# An antibody Fv against a Clostridium CheY-domain protein

The binder covers a surface made of a helix rich in arginine and lysine, a neighbouring strand and nearby loops on a diverged CheY-domain-containing protein from Clostridium. Its light chain lies along the strand and the start of the helix, and its heavy chain meets the helix's far end.

Target sequence: MSALVIGGDKLGKIKDELERRGFNKIEHISGRKSRDRKIRISNKAERADMVLVLTDFINHGVVTNLKNNVSNPNVIFSKKAWAFIEKALDGFTNTQIDSYF

Starting design: VH: EVQLVESGGGLVQPGGSLRLSCAASGFTISPLFMNWVRQAPGKGLEWVGEILDKVKMYTTHYAESVKGRFTISRDDSKNSLYLQMNSLKTEDTAVYYCARLGNWVSGNHPELRNLAPWGQGTTVTVSS VL: DIVMTQTPLSLSVTPGQPASISCKSSQSLDYEDTMIELNWVLQKPGQSPQRLIYEVSNRSSGVPDRFSGSGSGTDFTLKISRVEAEDVGVYYCMQEEYGPTFGQGTKLEIK

Computed backbone of the complex, before any changes:
């Protein structure tokens, strides 16, 4: 499975947790700048199995672009605090377990 | 054996239409993104378009050269990919391949992750 | 659109000698901590294309370790450490950052 994390300066323990949950391709974009990067962000977001958006640290225009222009149903918006991230990941994992079986 | 087989090529007049099919066997296309790529006689490879899987809402993207004229579709129950070509031009003359580009797989399918099959191609000739 | 430019367009190599093919993108393919979606594809004479390298440097299944890919930014390279007769064909680089685009191809021949 692949994950794209948008927001924050570093993945930190998010990377380890995603690996533990079976993600073998993990990408990270800070999401802070540049109109030219919206196209790259949209393309990456369309192709990931899960997109985790950490809303505390990203440009609002990036959030709007993802909501308006990306059809991937697995774009999940979360605050950076660990409890919110864990809840978002648990929600995604449960959906994938049901699809797998 | 992993295989993609294209069909439906032929001779067509400018302005005409043609529908290509691609049948997959030995693996399932349902969790994969699928692509059409073409090669004009004596020329290099040119990407035509892609179709994503059901989880990604079967979203399609096209090269500018074919946008508005070509439509990609799939039927996962038949393990098949399709290319509808309308308003054909002489510059659309090529061998058309279906292929999996990249390594995208929806869900947990480790056996599919590294498969990069290409079909053998079907020839489309657009000529007066 | 991102234009991919290959050099050389044709290459003639004595068996057992190394070969190197360059691919240059019109825009940087680097984007923060993401995988660079740069691939290499080989089309042998009379055959369908086959993927050799994905994500710059990863060999596809069954591809010999004499093939290696490297690069970043706008500049990417495919190297063959020792060319064999079976390596004859046309090599394409291809990016997937902005809808796939292919280079023009590099024809590899044996001297």
């Amino acid at each position: 499975m692949s994950a794209l994390v948008i927001g924050g300066d570093k993945l930190g323990k998010i990377k380890d947790e995603l690996e533990r949950r079976g993600f073998n391709k993990i990408e990270h974009i800070s999401g802070r700048k540049s109109r030219d990067r919206k196209i790259r962000i949209s393309n990456k977001a369309e192709r990931a199995d899960m997109v985790l958006v950490l809303t505390d640290f990203i440009n609002h225009g990036v959030v709007t672009n993802l909501k308006n222009n990306v059809s991937n149903p697995n774009v999940i918006f979360s605050k950076k605090a660990w409890a919110f991230i864990e809840k978002a990941l648990d929600g995604f994992t449960n959906t994938q377990i049901d699809s797998y079986f | 054996e992993v295989q993609l087989v294209e069909s439906g090529g032929g001779l067509v007049q400018p302005g005409g239409s043609l529908r290509l099919s691609c049948a997959a066997s030995g693996f399932t296309i349902s969790p994969l993104f699928m692509n059409w790529v073409r090669q004009a006689p004596g020329k290099g490879l040119e990407w035509v378009g892609e179709i994503l899987d059901k989880v990604k809402m079967y979203t399609t993207h096209y090269a500018e050269s074919v946008k508005g004229r070509f439509t990609i579709s799939r039927d996962d129950s038949k393990n098949s990919l399709y290319l509808q070509m309308n308003s054909l031009k002489t510059e659309d003359t090529a061998v058309y391949y279906c292929a999996r580009l990249g390594n995208w797989v929806s869900g947990n399918h480790p056996e599919l992750r590294n498969l990069a099959p290409w079909g053998q191609g079907t020839t489309v000739t657009v000529s007066s | 659109d991102i234009v991919m430019t290959q050099t050389p367009l044709s290459l003639s190599v004595t068996p057992g000698q190394p070969a190197s093919i360059s691919c240059k993108s019109s825009q940087s393919l680097d984007y923060e901590d993401t995988m660079i979606e740069l691939n290499w594809v080989l089309q042998k004479p009379g055959q369908s294309p086959q993927r050799l390298i994905y994500e710059v440097s990863n060999r596809s299944s069954g591809v010999p370790d004499r093939f290696s890919g490297s690069g970043s930014g706008t500049d990417f390279t495919l190297k063959i450490s020792r060319v064999e007769a079976e390596d004859v064909g046309v090599y394409y680089c291809m990016q997937e950052e902005y809808g796939p685009t292919f280079g023009q191809g590099t024809k590899l021949e044996i001297k």

All structures and binding changes described here are a computer model's predictions, not experimental observations. Binder residues carry H: for the heavy chain or L: for the light chain, and target residues have no prefix. Numbering runs sequentially along each chain, without an antibody scheme. Each variant is made from, and compared with, the best design so far.

## The light chain's loops and their heavy-chain neighbours

Q: L:D33 rests against H28, and their backbones share a hydrogen bond. What does L:D33->P do?

A: Computed binding goes down, and the variant has no reliable pose. Proline lacks an amide hydrogen and restricts the backbone, so it may disturb the pairing of CDR-L1 with the target strand.

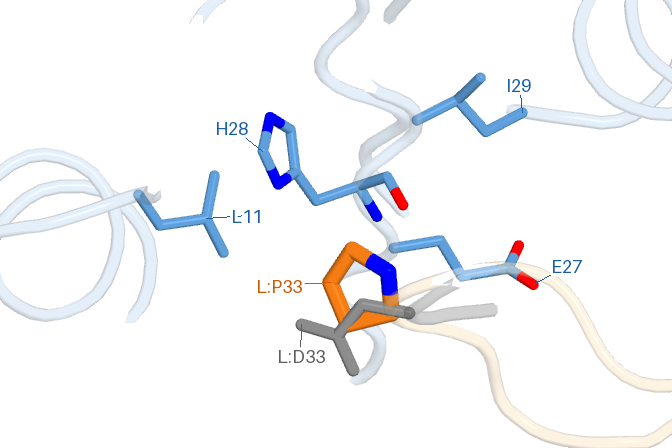
L:D33->P is overlaid on the earlier pose near E27, H28 and I29, with the old side chain gray, the new one orange and target residues blue. Throughout, dashed lines are the polar contacts of just the one model drawn; some don't hold up in repeat predictions, and the text doesn't count them.

Q: H:G107 grazes M1, D49 and Q96, L:L29 grazes R40, and the L:D30 backbone bonds to R40. L:E97 forms a salt bridge with K44 and a backbone hydrogen bond to N43. How do H:G107->N, L:L29->T, L:D30->T and L:E97->R fare together?

A: The calculation strongly disfavors them and cannot place the binder confidently. Arginine facing a positively charged helix is a plausible cause, though it is not tested alone.

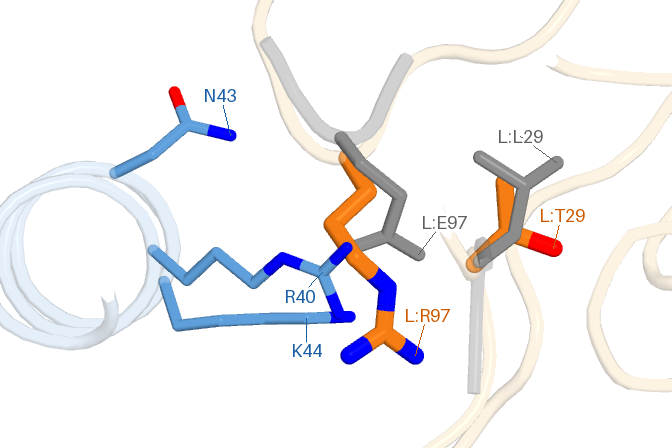
L:E97->R and L:L29->T are overlaid on the earlier pose beside R40, N43 and K44.

Q: H:T59 hydrogen-bonds to S71, H:N108 touches Y100, and L:E37 pairs with K25 while lying near the like-charged E27. What follows from H:T59->Y, H:N108->V and L:E37->W?

A: The variant is predicted to bind worse, with uncertain geometry. Any relief of repulsion from E27 may be outweighed by lost polar contacts or added bulk.

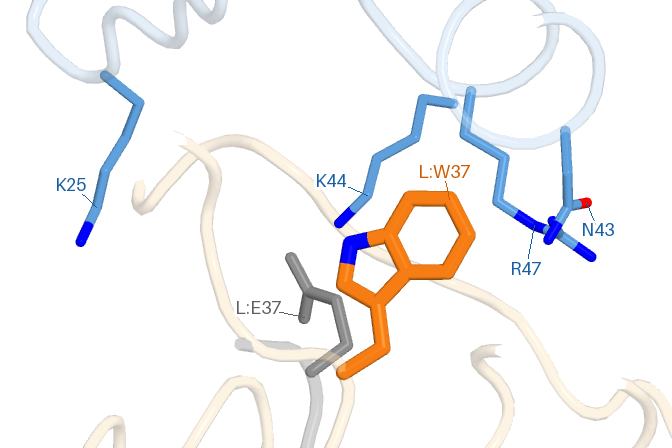
L:E37->W is shown with K25, N43, K44 and R47.

## CDR-H2 and the contacts along the helix and strand

Q: H:M57 only brushes S71. What happens with H:M57->R?

A: Computed binding goes up, making this the best design so far. The arginine lightly touches S71 and P73, while L:E97 gains a salt bridge with R40 elsewhere. The local contacts do not explain the gain.

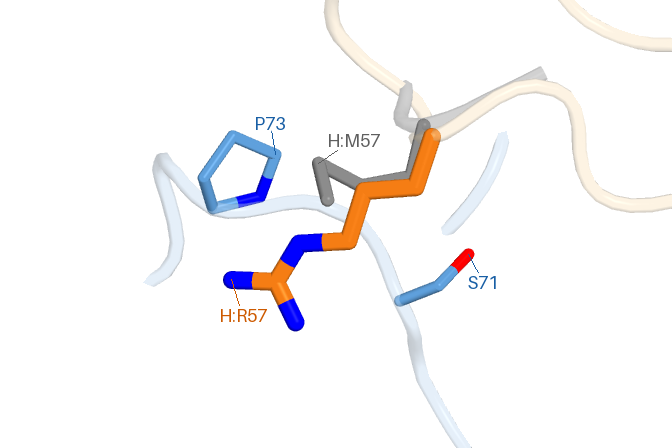
H:M57->R is shown beside S71 and P73.

Q: H:K56 bonds to the backbones of E46 and A48 and also contacts S71 and N72. L:M35 lies against K25 and E27, its backbone bonding to E27 and K44, and L:E97 bridges R40 and K44. What of H:K56->F, L:M35->T and L:E97->D?

A: The predicted effect is strongly negative, and no dependable pose emerges. Phenylalanine cannot supply lysine's side-chain hydrogen bonds, and aspartate may fall short of glutamate's partners, but the causes cannot be separated.

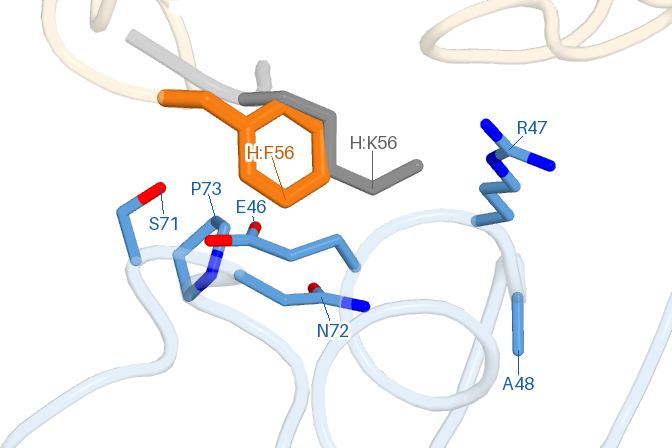
H:K56->F appears among E46, A48, S71 and N72.

Q: H:F33 rests on R47, the L:L29 backbone bonds to R40, L:E55 pairs with K25, and L:E97 pairs with R40 and K44. How does the design respond to H:F33->W, L:L29->D, L:E55->D and L:E97->W?

A: It is predicted to bind far worse, and its placement is unresolved. Losing the charge at L:E97 could contribute, as could crowding by the tryptophans.

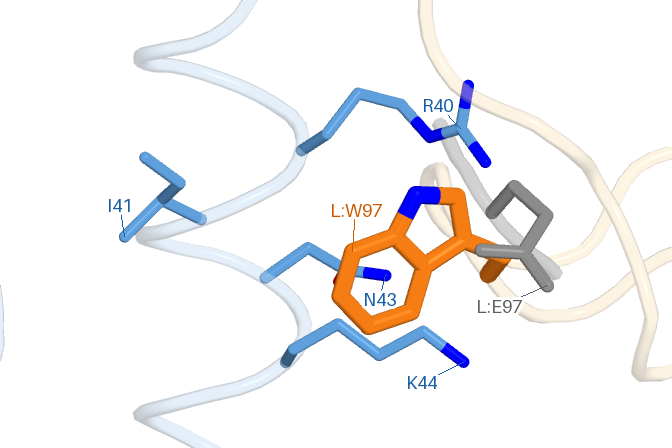
L:E97->W is overlaid on the earlier pose near R40, N43 and K44.

Q: H:K56 reaches the backbones of E46 and A48 where the helix ends. What does H:K56->D do alone?

A: Computed binding goes down sharply, leaving no trustworthy pose. The end of a helix exposes carbonyl oxygens, which suit a long, positive hydrogen-bond donor. A short acid probably loses those bonds and is repelled by nearby E46.

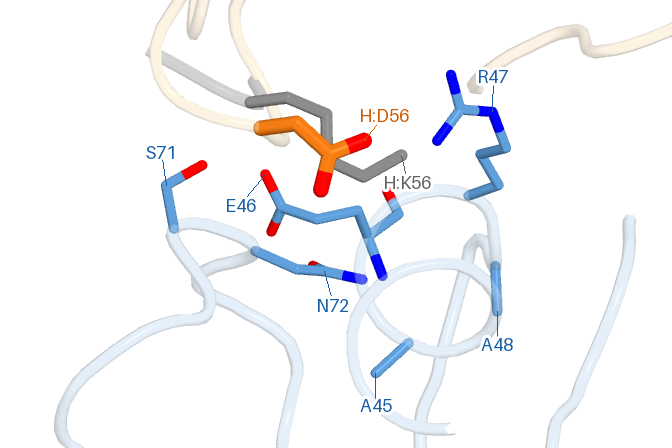
H:K56->D is overlaid on the earlier pose beside E46, A48 and N72.

Q: L:D33 touches H28 and pairs with its backbone. What is the effect of L:D33->S?

A: The mutation is predicted to diminish binding, and the new contacts are uncertain. Serine can still make backbone hydrogen bonds, so the side chain seems to matter too, perhaps by packing on H28 or shaping the loop.

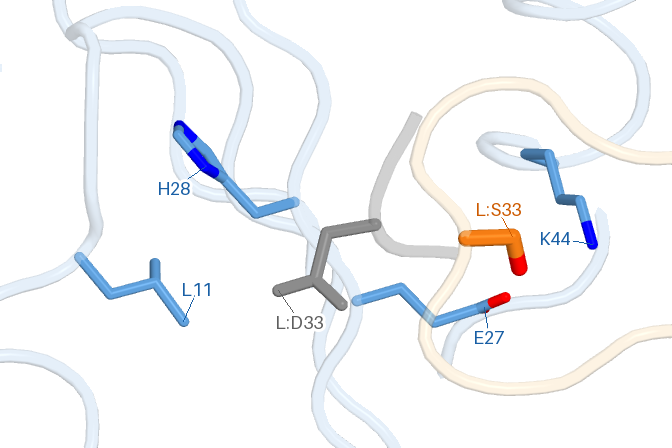
L:D33->S is overlaid on the earlier pose near E27, H28 and K44.

## CDR-H3, CDR-L1 and the charged patches they face

Q: H:V55 touches P73, H:W104 lies on R47, H:N108 has no lasting contact, and L:E37 sits by both K25 and E27. What comes of H:V55->T, H:W104->Q, H:N108->S and L:E37->Y?

A: The calculation strongly favors this variant, which becomes the best design so far. L:Y37 hydrogen-bonds to both K25 and E27, plausibly replacing repulsion with attraction. H:T55 and H:Q104 make only light contact, and H:S108 makes no steady one. H:K56 trades its hydrogen bond to A48 for a salt bridge with D49, and H:T59 lets go of S71. All four mutations carry forward, with no single one clearly responsible.

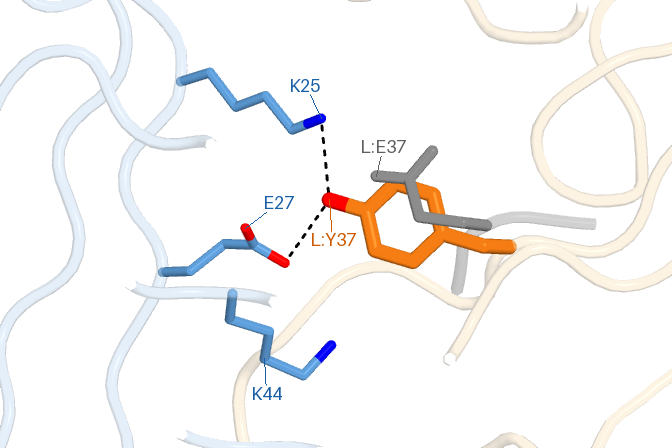
L:E37->Y is shown with K25, E27 and K44.

Q: H:R113 has no stable target contact, the L:S28 backbone bonds to R40, L:T34 nestles among E27, I29 and K44, and L:Y37 bonds to K25 and E27. What do H:R113->Q, L:S28->R, L:T34->K and L:Y37->L produce?

A: They are predicted to diminish binding greatly. L:L37 merely grazes K44, and the other new residues hold no steady contact. Added positive charge near R40 and K44, together with the lost tyrosine bonds, probably loosens CDR-L1.

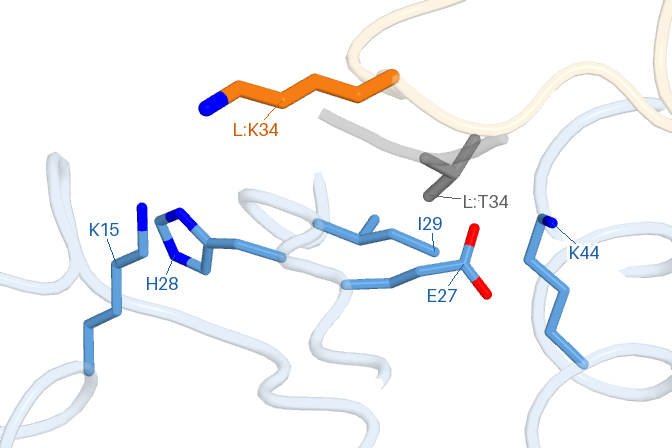
L:T34->K appears beside E27, I29 and K44.

Q: H:R57 touches P73, L:Q27 bonds to R40, L:T34 contacts E27, I29 and K44, and L:Y98 covers I39, R40 and N43. How do H:R57->V, L:Q27->E, L:T34->Y and L:Y98->E fare?

A: The predicted effect is negative. Both new glutamates form salt bridges with R40, H:V57 touches S71 and P73, and L:Y34 meets L4, E27 and K44. The added charge pairs may not repay the packing these positions lose on I29, I39 and N43.

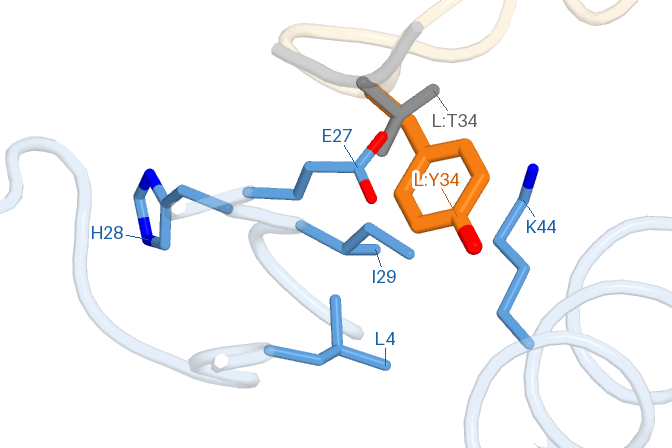
L:T34->Y is shown among L4, E27, I29 and K44.

Q: H:F33 lies on R47, L:Y31 spans I29, R37, R40, I41 and K44, and L:T34 fits between strand and helix. What happens with H:F33->E, L:Y31->K and L:T34->N?

A: Computed binding goes far down, with no convincing pose. Stripping away aromatic packing and placing lysine among basic residues are both likely liabilities.

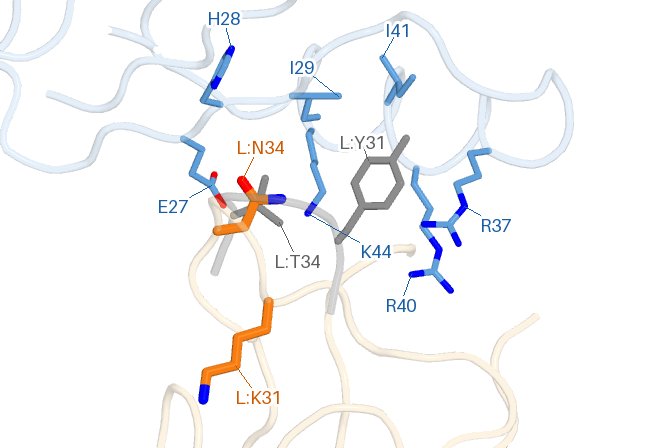
L:Y31->K and L:T34->N are overlaid on the earlier pose near I29, R40 and K44.

Q: H:F33 contacts R47, L:Y37 bonds to K25 and E27, and L:E97 pairs with R40 and K44. What is the result of H:F33->M, L:Y37->E and L:E97->F?

A: The variant is heavily disfavored by the calculation. H:M33 still touches R47, and L:E37 pairs with K25 and K44 but again lies near E27. L:F97 keeps the backbone bond to N43 and leans on K44. Its missing salt bridges and the renewed repulsion from E27 may account for the drop.

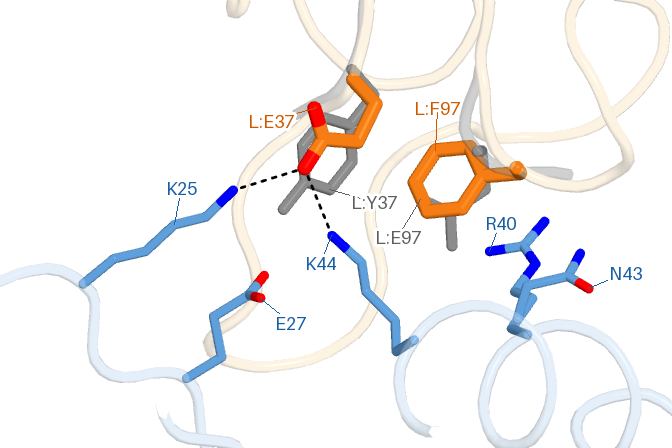
L:E97->F and L:Y37->E are shown with K25, E27, R40 and K44.

Q: The backbone of H:G107 hydrogen-bonds to D49. What does H:G107->H change?

A: The design is predicted to bind worse. Histidine reaches M1 but gives up the D49 bond, and some light-chain contacts with R40 and K25 disappear. Glycine may allow a loop shape that larger residues adopt less easily.

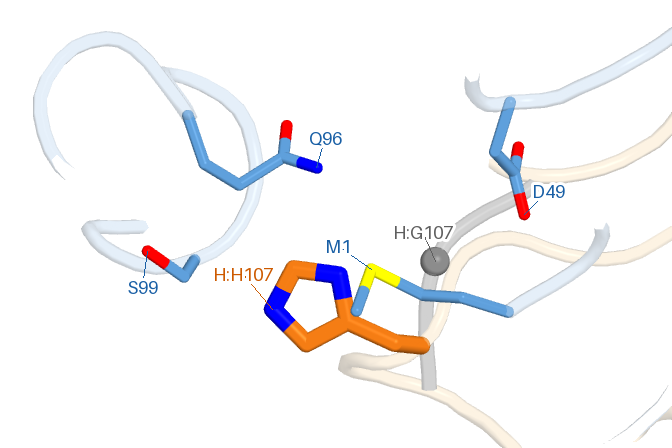
H:G107->H appears near M1, D49 and Q96.

Q: H:Q104 skims R47 and D49. How does H:Q104->W, which restores the starting residue, compare?

A: Computed binding goes down. Tryptophan packs against R47, but the hydrogen bonds from L:Q27 to R40 and L:Y37 to K25 are lost. In this setting, the larger ring may shift the binder at the light chain's expense.

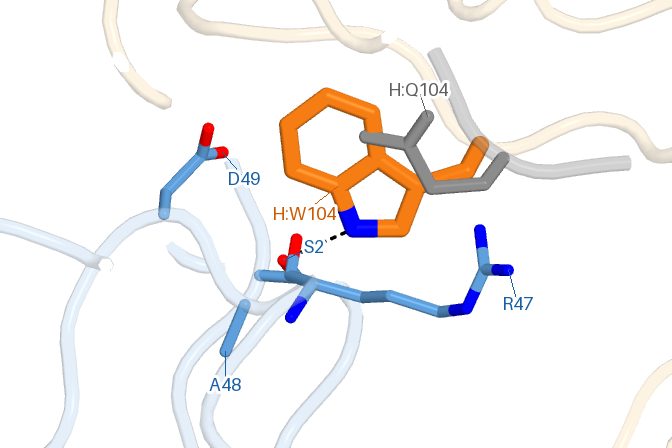
H:Q104->W is shown beside R47, A48 and D49.

## CDR-L1 and the heavy-chain rim

Q: L:Q27 bonds to R40, L:Y31 lies across I29, R37 and the helix, and L:M35 touches K25 while its backbone bonds to E27. What do L:Q27->Y, L:Y31->E and L:M35->R do?

A: Computed binding is about unchanged, and the mutations are not kept. L:Y27 has no steady contact, while L:E31 forms a salt bridge with R37. L:R35 retains the backbone bond to E27 but puts positive charge near K25. Gains and losses may cancel.

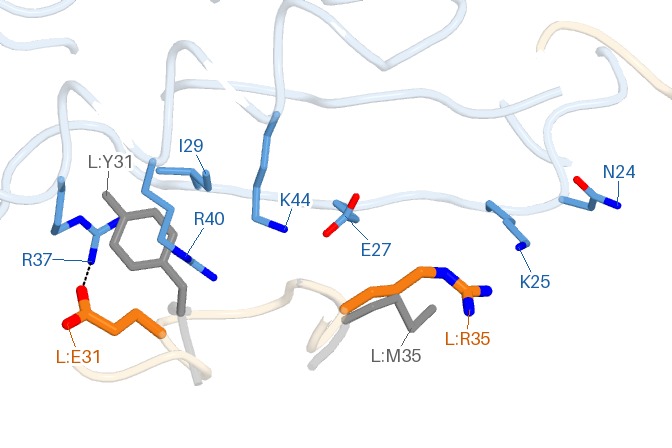
L:Y31->E and L:M35->R appear with K25, E27, R37 and R40.

Q: H:T55 brushes N72 and P73, H:Q104 skims R47 and D49, and L:D33 pairs with H28. What follows from H:T55->S, H:Q104->W and L:D33->N?

A: Together they are predicted to boost binding, giving a new best design so far. H:S55 settles against I97 and Y100, H:W104 touches K25 and R47, and L:N33 preserves the H28 contacts. Since the tryptophan is disfavored alone, the gain presumably comes from its companions or from the combination.

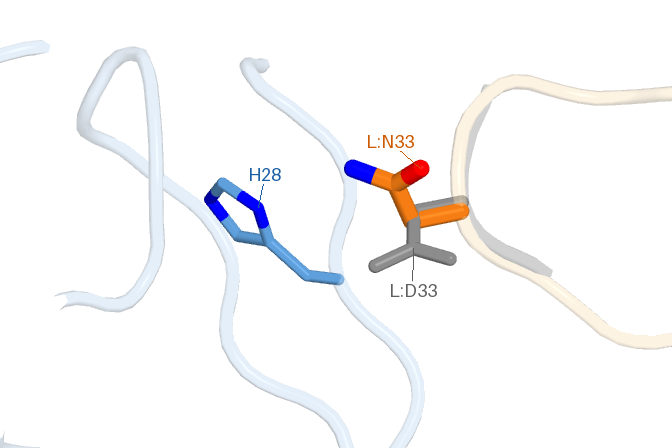
L:D33->N is shown next to H28.

Q: H:S30 grazes F101, and H:K56 touches R47 and A48 while pairing with D49. L:E32 rests on I29 and bonds to target S30, and L:T34 contacts E27, I29 and K44. What of H:S30->Y, H:K56->N, L:E32->Y and L:T34->N?

A: The variant is predicted to bind much worse, and its pose is unreliable. Losing the lysine's charge and the glutamate's hydrogen bonds could weaken both sides of the interface.

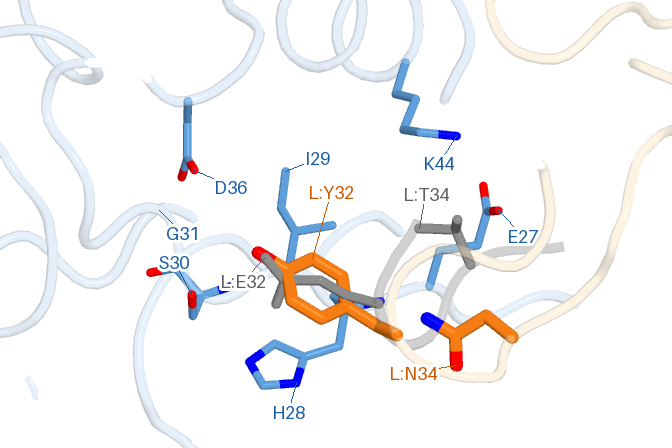
L:E32->Y and L:T34->N are overlaid on the earlier pose near E27, I29, S30 and K44.

## The whole interface

The best design overall carries H:V55->S, H:M57->R, H:N108->S, L:D33->N and L:E37->Y relative to the start. It is predicted to bind far better, with a confidently modelled interface.

Final design: VH: EVQLVESGGGLVQPGGSLRLSCAASGFTISPLFMNWVRQAPGKGLEWVGEILDKSKRYTTHYAESVKGRFTISRDDSKNSLYLQMNSLKTEDTAVYYCARLGNWVSGSHPELRNLAPWGQGTTVTVSS VL: DIVMTQTPLSLSVTPGQPASISCKSSQSLDYENTMIYLNWVLQKPGQSPQRLIYEVSNRSSGVPDRFSGSGSGTDFTLKISRVEAEDVGVYYCMQEEYGPTFGQGTKLEIK

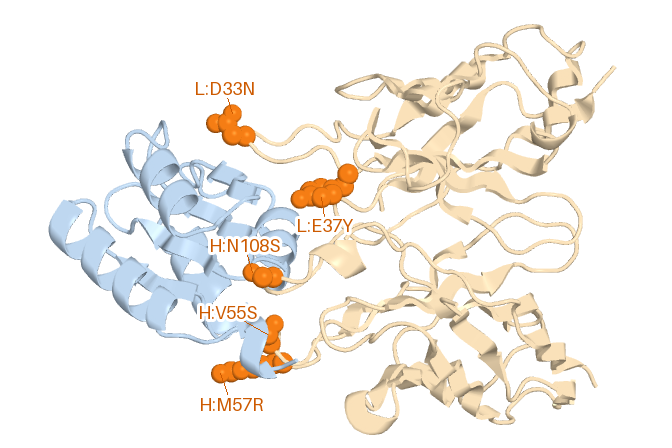
The final complex shows the target in pale blue and the binder in pale orange, with side chains that differ from the start as orange spheres.

Along the target's strand, the predictions favor backbone hydrogen bonds from L:N33 and L:M35, close packing by the small L:T34, and hydrogen bonds from L:E32 to the adjoining S30. Asparagine or aspartate suits the position facing H28. L:Y37 offers a neutral hydroxyl to both K25 and E27, although its benefit is seen only alongside other mutations.

Along the helix, they favor complementary charge backed by aromatic packing. L:E97 pairs with R40 and K44, H:E50 with R47, and H:K56 with D49 just beyond, while L:Y31, L:Y98 and H:F33 supply the rings. In CDR-H3, H:G107 is best left small, and the value of H:W104 depends on the accompanying mutations. At the rim, H:S55 and H:S108 meet the target's C-terminal helix.

The predictions argue against an acid in place of H:K56 and against proline or serine facing H28. Less directly, they disfavor replacing L:E97, enlarging L:T34, bringing positive charge toward R40 and K44, or trading close packing for extra salt bridges.